Target, a heavy-metal-associated domain-containing protein from an Ignavibacteria bacterium: MKHLLSVISIFLILFSSIDSNAQLKEIIIGVDGFTCSLCAKGVEGQFKALDFVRSVKTDLKNTQFTITLKDNTTVNLKEINEAVTDGGFTVREIIVEGNGKISSIENEAYSVITGNSAVLKLHSVKEEFLMDDNVNFKGKLSEDAKSVTVTEIRKI

Starting minibinder, 65 residues: DEEEQLKYMIAFVVTRSLERGKSPKRIRRTLLRMIANFSPEMRRIGERLIDIVTTILEIIDDILN

Predicted starting complex, target first:
């Protein structure tokens, strides 16, 4: 019996199923409506309480938070938005950065699969990519959290 | 004065949350999460203020709904 081949095959499947490059890595969120520094500290605390957040850097001058995401943890973009709106504040913009794999090409638009979030549609891509290309992208997240208007994208 | 800033923050969040149709239970949860990283003294004061305000809101909500 070739039990060694079975063990090797399981090992290969495990390695191929782990794609640490296809994930969202960072969220930059701008917030309007802060009237006090305690308000900003409170919102920072709400981000830190999310189980997929590794760290939060607060820029009080620009009323902006840089959120570093945990590896291999499902990211809930709705919870990011709710942390702001539940406090009575307004989301100015959400910028996302991460890696993804091109999963479809339709009418000048690409879709990417990220391992820790939903499939995202990319807009304003000037470069040409092929199916299954791995890319790093950065851009503005749509209000429905289903698409990104890209400002930077490159094949990796 | 940190206590006065805390009262202002609570009042602001409550006012804005009510304008947006948030329930008293949701307002309480949000405020408790916001103060969780404050100093122990500020958390103690904040928890008391939050309890008072949100209990009043729950009573009003029960009357109106």

The site comprised target residues Thr35 to Ala49, mostly helical, and a helix end and loop from Thr85 to Phe89. The binder covered it with helices 1 and 2 and the loop after each. All structures and outcomes were computed, by comparing predicted interfaces, and none was measured.

## Design 1: Met34Ser

Met34, on binder helix 2, lay against target Gly42 and Gln46. In this binder, Met34Ser boosted predicted binding. Serine kept the Gly42 contact and hydrogen-bonded to Gln46, suggesting that a small polar group suited this close approach. This design became the incumbent.

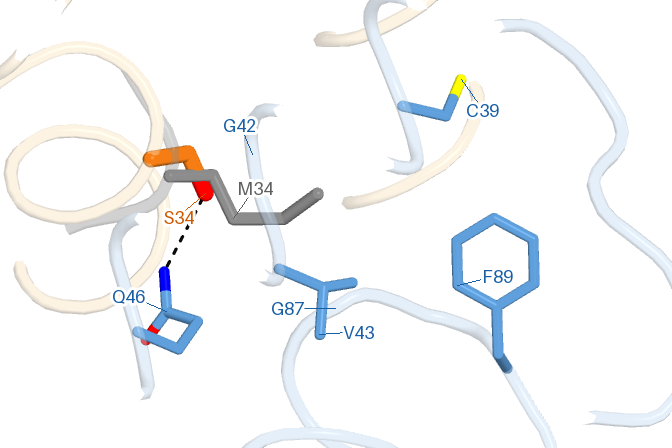
Met34Ser near target Gly42 and Gln46, with the old side chain gray, the new one orange and target residues blue. Throughout, dashed lines are the polar contacts of just the one model drawn; the text goes by what most predictions agree on, which may be fewer bonds.

## Design 2: Phe12Met and Ser17Asp

On helix 1, Phe12 touched target Thr35, Cys39, Gly88 and Phe89, while Ser17 grazed Asp86. Bearing both replacements, the binder was predicted to bind far less strongly. No reliable pose emerged; losing the ring or placing an acid beside Asp86 may have been responsible.

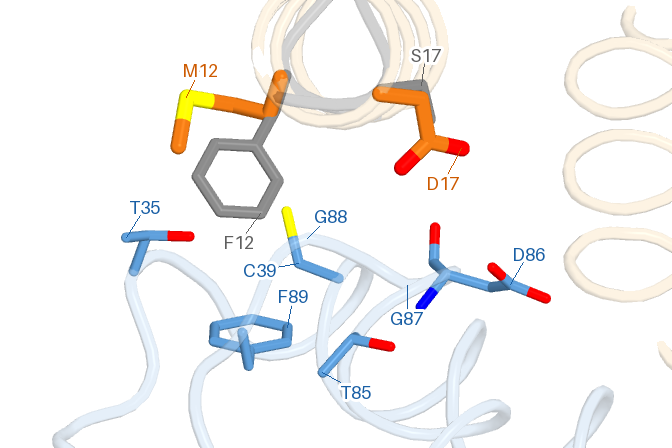
Phe12Met and Ser17Asp, laid onto the earlier pose, near target Asp86 and Phe89.

## Design 3: Tyr8Asp and Phe12Glu

Tyr8 rested on target Cys36 and Cys39, one turn from Phe12 and its patch around Phe89. The variant's modelled interaction lost much strength against the incumbent. It could not be placed confidently, perhaps because two carboxylates were costly to bury where rings had been.

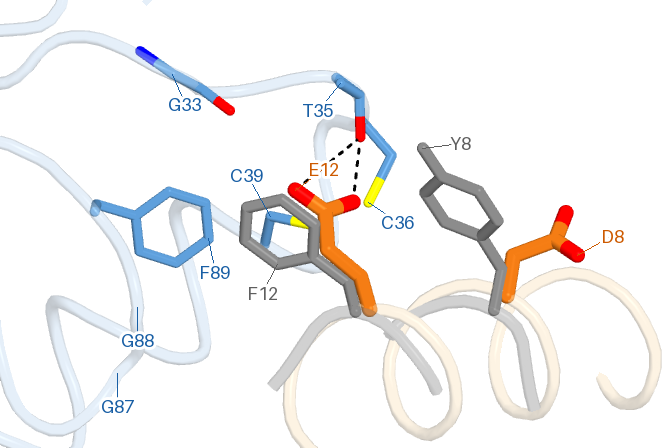
Tyr8Asp and Phe12Glu near target Cys36, Cys39 and Phe89.

## Design 4: Asn37Lys and Met42Ile

Loop residue Asn37 brushed target Gly45 and Lys48; Met42, on helix 3, just reached Leu38. Together, the replacements sharply reduced predicted binding, leaving no trustworthy pose. Such slight contacts explain little, though nearby target lysines might have repelled Lys37.

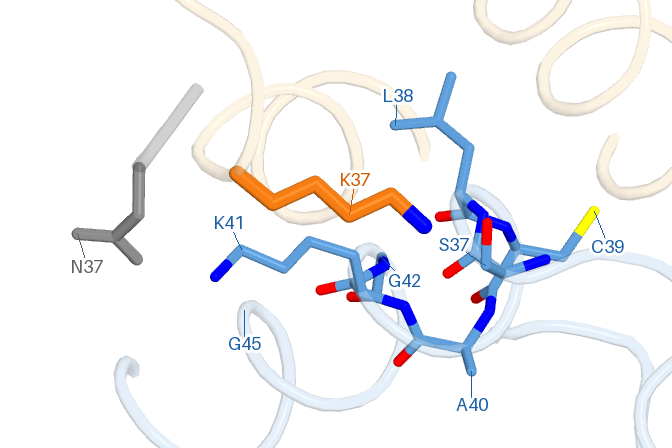
Asn37Lys, laid onto the earlier pose, near target Lys41 and Gly45.

## Design 5: Arg20Asn and Lys22Ile

Arg20 hydrogen-bonded to target Thr90 and the backbones of Thr85 and Phe89, and Lys22 formed a salt bridge with Asp86. With both replaced, the binder was predicted to bind about as strongly, and the incumbent stayed. Asn20 made no lasting contact and Ile22 only skimmed Asp86, so those polar links were probably worth little.

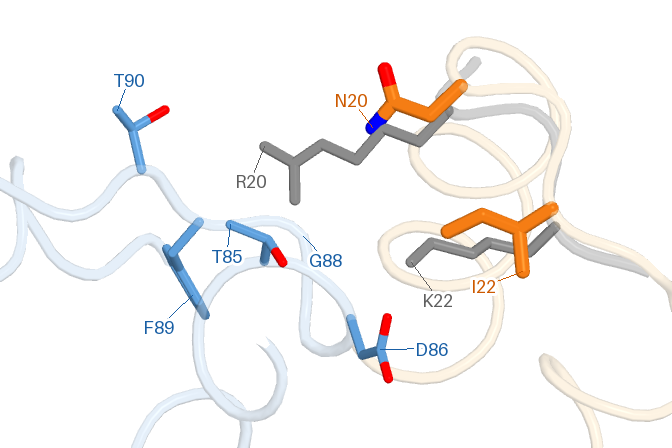
Arg20Asn and Lys22Ile near target Thr85, Asp86 and Thr90.

## Design 6: Val13His

Val13, on helix 1, lightly touched target Asp86 and Gly87. The Val13His variant's computed interaction was far weaker than the incumbent's. Its pose was uncertain; plausibly, the larger, polar ring could not fit so near the target backbone.

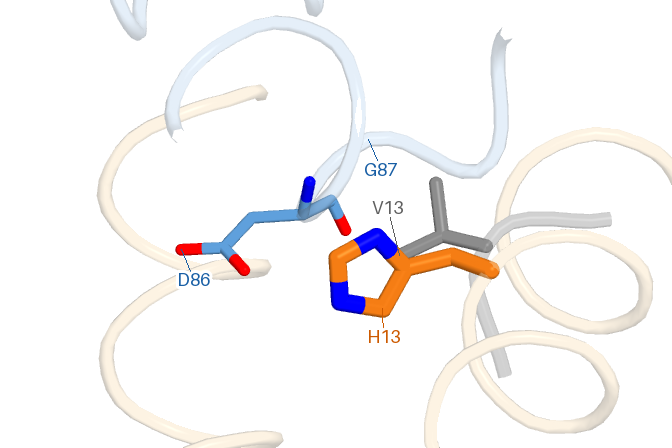
Val13His near target Asp86 and Gly87.

## Design 7: Phe12Arg and Arg16Lys

Phe12 spanned target Thr35, Cys39, Gly88 and Phe89, and Arg16 hydrogen-bonded to the Gly88 backbone. In this binder, the pair improved predicted binding and was carried forward. Arg12 took over the Gly88 bond and lay against Phe89, while Lys16 still touched Gly88. Binder Glu2 gained contact with target Leu38, and Gln5 with Cys36 and the Ser37 backbone. Helix 1 may have seated better, though neither replacement was tested alone.

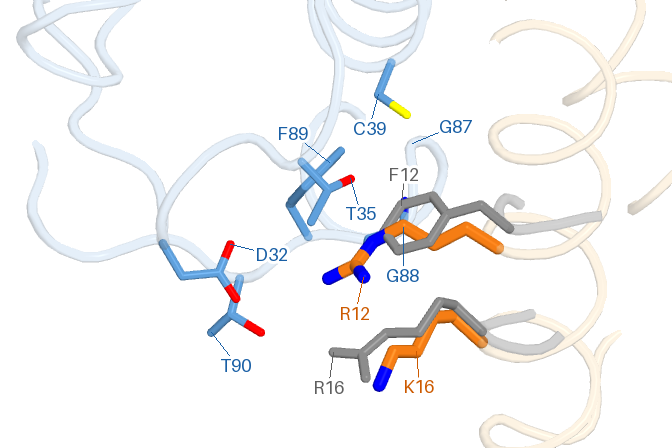
Phe12Arg and Arg16Lys near target Gly88 and Phe89.

## Design 8: Leu6Trp and Arg12Trp

Leu6 grazed target Leu38, and Arg12 held Gly88 and Phe89. Bearing two tryptophans, the binder was expected to bind much less strongly. Trp6 still hardly reached Leu38. Trp12 packed broadly and bonded to the Gly87 backbone, but the recent Glu2 and Gln5 contacts vanished, suggesting that added bulk unsettled the start of helix 1.

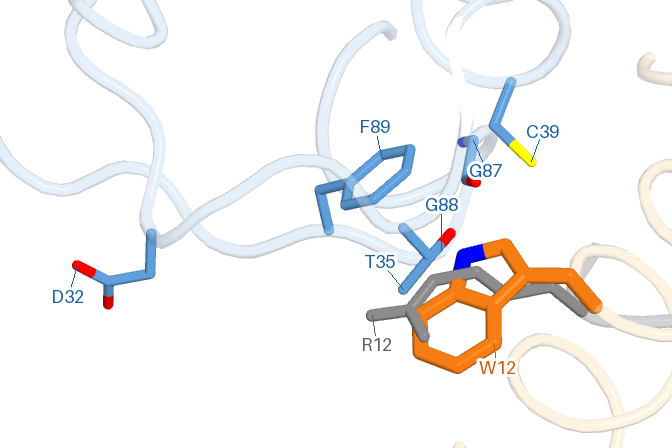
Arg12Trp near target Thr35, Cys39, Gly87 and Phe89.

## Design 9: Thr30Gln and Arg33Gln

On helix 2, Thr30 touched target Asp86 and bonded through its backbone to Gln46; Arg33 lay on Gln46 and Ala49. The variant's predicted interaction fell far below the incumbent's. Gln30 added a bond to the Asp86 backbone, but Gln33 kept only Ala49. Binder Arg26 lost its Asp86 salt bridge and Arg12 its Phe89 contact, which may have outweighed the gain.

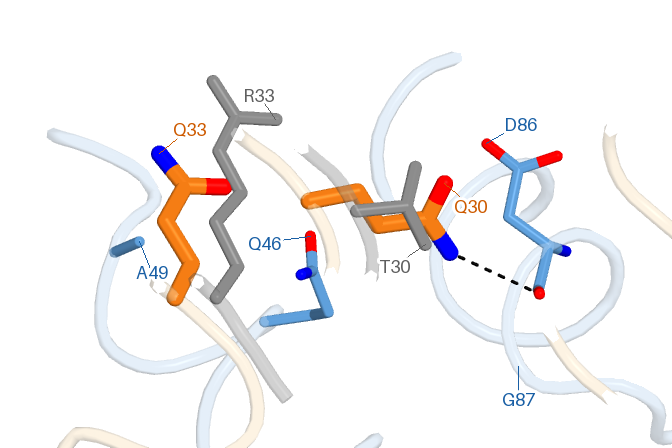
Thr30Gln and Arg33Gln near target Gln46, Ala49 and Asp86.

## Design 10: Gln5His and Tyr8Ala

Gln5 hydrogen-bonded to target Ser37 and the backbones of Ser37 and Leu38, while Tyr8 covered Cys39. These replacements greatly reduced modelled binding. His5 merely touched Leu38, and Ala8 made no stable contact. Lost hydrogen bonds, lost aromatic packing or both could account for this.

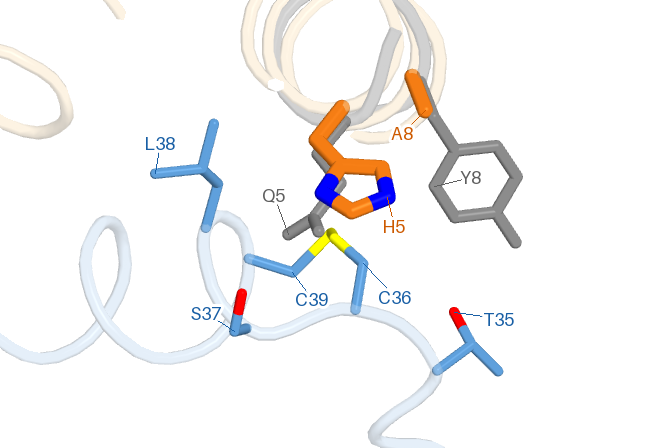
Gln5His and Tyr8Ala near target Ser37, Leu38 and Cys39.

## Design 11: Arg12Phe and Arg33His

Arg12 engaged target Gly88 and Phe89, and Arg33 met Gln46 and Ala49. With both replaced, the binder was predicted to bind far less strongly. Phe12 recovered its old packing and His33 touched only Ala49. As with tryptophan at 12, the added Glu2 and Gln5 contacts disappeared, hinting that they depended on Arg12.

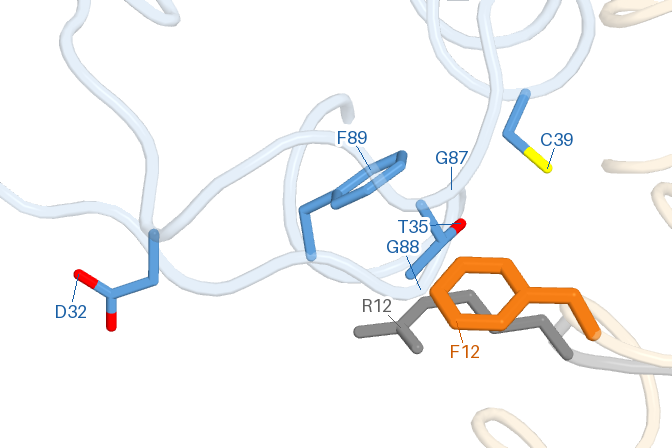
Arg12Phe near target Thr35, Cys39, Gly88 and Phe89.

## Design 12: Asn37Pro

The backbone of Asn37 hydrogen-bonded to target Lys41. The Asn37Pro variant's computed interaction roughly kept the strength of the incumbent, which was retained. Proline nestled against Lys41 and Gly45, apparently an even trade of a hydrogen bond for packing.

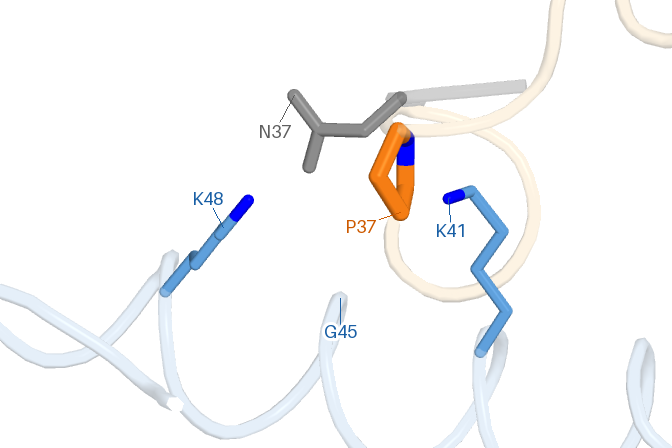
Asn37Pro near target Lys41, Gly45 and Lys48.

## Design 13: Arg20His and Ser34His

Arg20 leaned on target Thr85, while Ser34 touched Gly42 and bonded to Gln46. In this binder, the two histidines cut predicted binding severely. Both kept those contacts, but the pose shifted, parting binder Tyr8 from Cys39 and breaking Thr30's bond to Gln46. Since position 20 had tolerated asparagine, crowding at 34 seems the likelier cause.

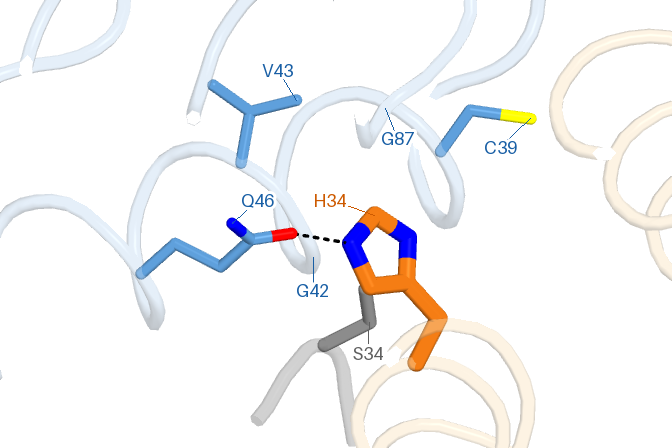
Ser34His near target Gly42 and Gln46.

## Design 14: Asn37Pro and Phe38Met

Asn37 bonded to target Lys41, and its loop neighbour Phe38 covered Leu38, Lys41 and Gly42. Bearing both replacements, the binder was predicted to bind more strongly and became the incumbent. Pro37 met Lys41 and Gly45; Met38 met Leu38 and Lys41. Proline alone had been neutral, so flexible methionine probably made the difference, perhaps with proline's help.

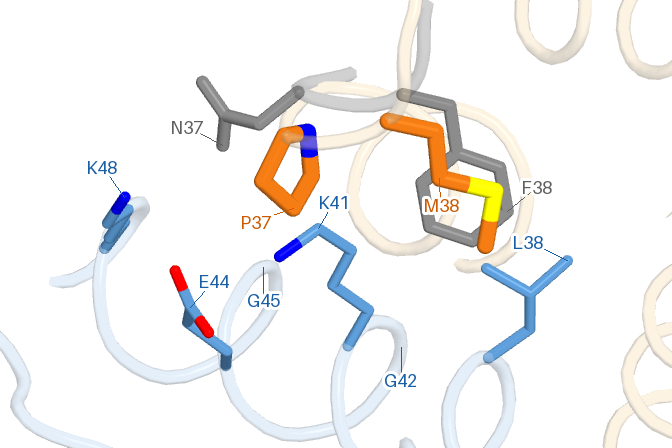
Asn37Pro and Phe38Met near target Leu38, Lys41 and Gly45.

## Design 15: Arg33Asn

Arg33 now touched only target Ala49. The Arg33Asn variant's modelled interaction about matched the incumbent's, and arginine stayed. Asparagine made the same contact, so length and charge seemed dispensable here.

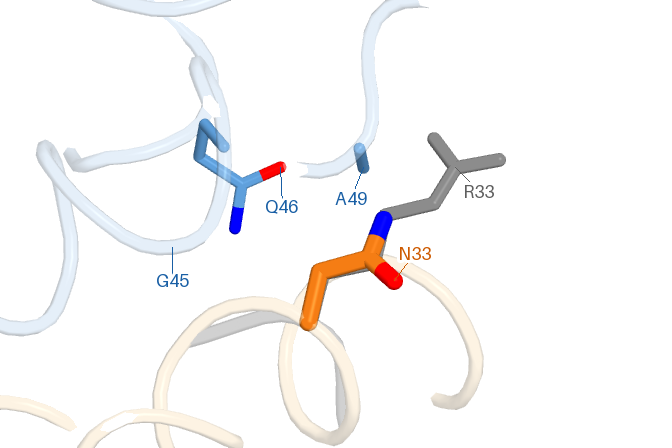
Arg33Asn near target Gln46 and Ala49.

## Design 16: Thr30Leu and Pro37Leu

Thr30 contacted target Gln46 and Asp86, and Pro37 lay on Lys41 and Gly45. The two leucines scarcely altered predicted binding and were not kept. Leu30 preserved both contacts, while Leu37 touched Glu44 and Gly45, suggesting room for modest nonpolar groups at both positions.

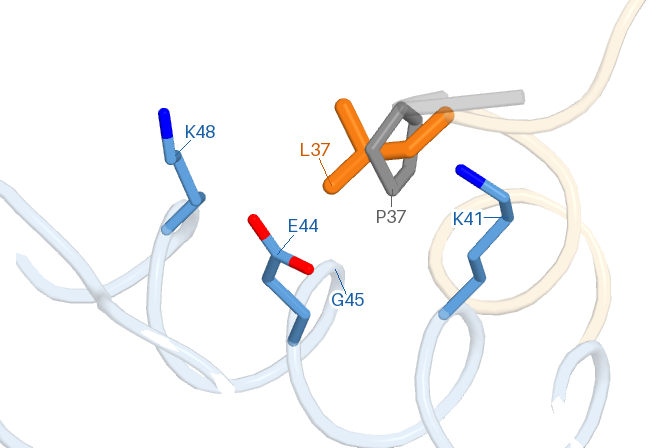
Pro37Leu near target Lys41, Glu44 and Gly45.

## What the target wants

The best design was design 14, carrying Phe12Arg, Arg16Lys, Met34Ser, Asn37Pro and Phe38Met, with a confidently modelled interface and far better predicted binding than the start.

Final sequence: DEEEQLKYMIARVVTKSLERGKSPKRIRRTLLRSIAPMSPEMRRIGERLIDIVTTILEIIDDILN

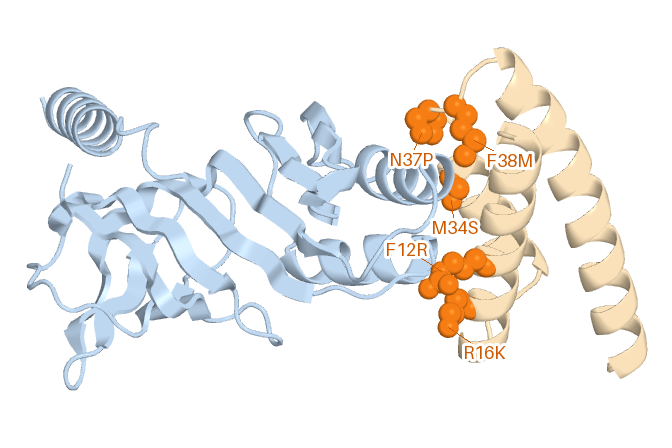
The final complex, with the target pale blue, the binder pale orange and side chains differing from the start as orange spheres.

On binder helix 1, the predictions favored hydrogen bonds to target backbone: Gln5 to Ser37 and Leu38, and Arg12, accompanied by Lys16, to Gly88. Alongside these, Tyr8 and Met9 covered target Cys39, and compact Val13 met Gly87. Further along, they favored small, polar Ser34 against target Gly42 and Gln46, and Pro37 with Met38 around Lys41. The salt bridge from binder Arg26 to Asp86 may be worth preserving, while binder positions 20, 22, 30, 33 and 37 each tolerated some change.

The predictions disfavored histidine at binder position 13. On the less certain evidence of paired replacements, they also argued against acids at 8, 12 or 17, rings in place of Arg12 or Ser34, lysine at 37, glutamines at both 30 and 33, and giving up Gln5 and Tyr8 together.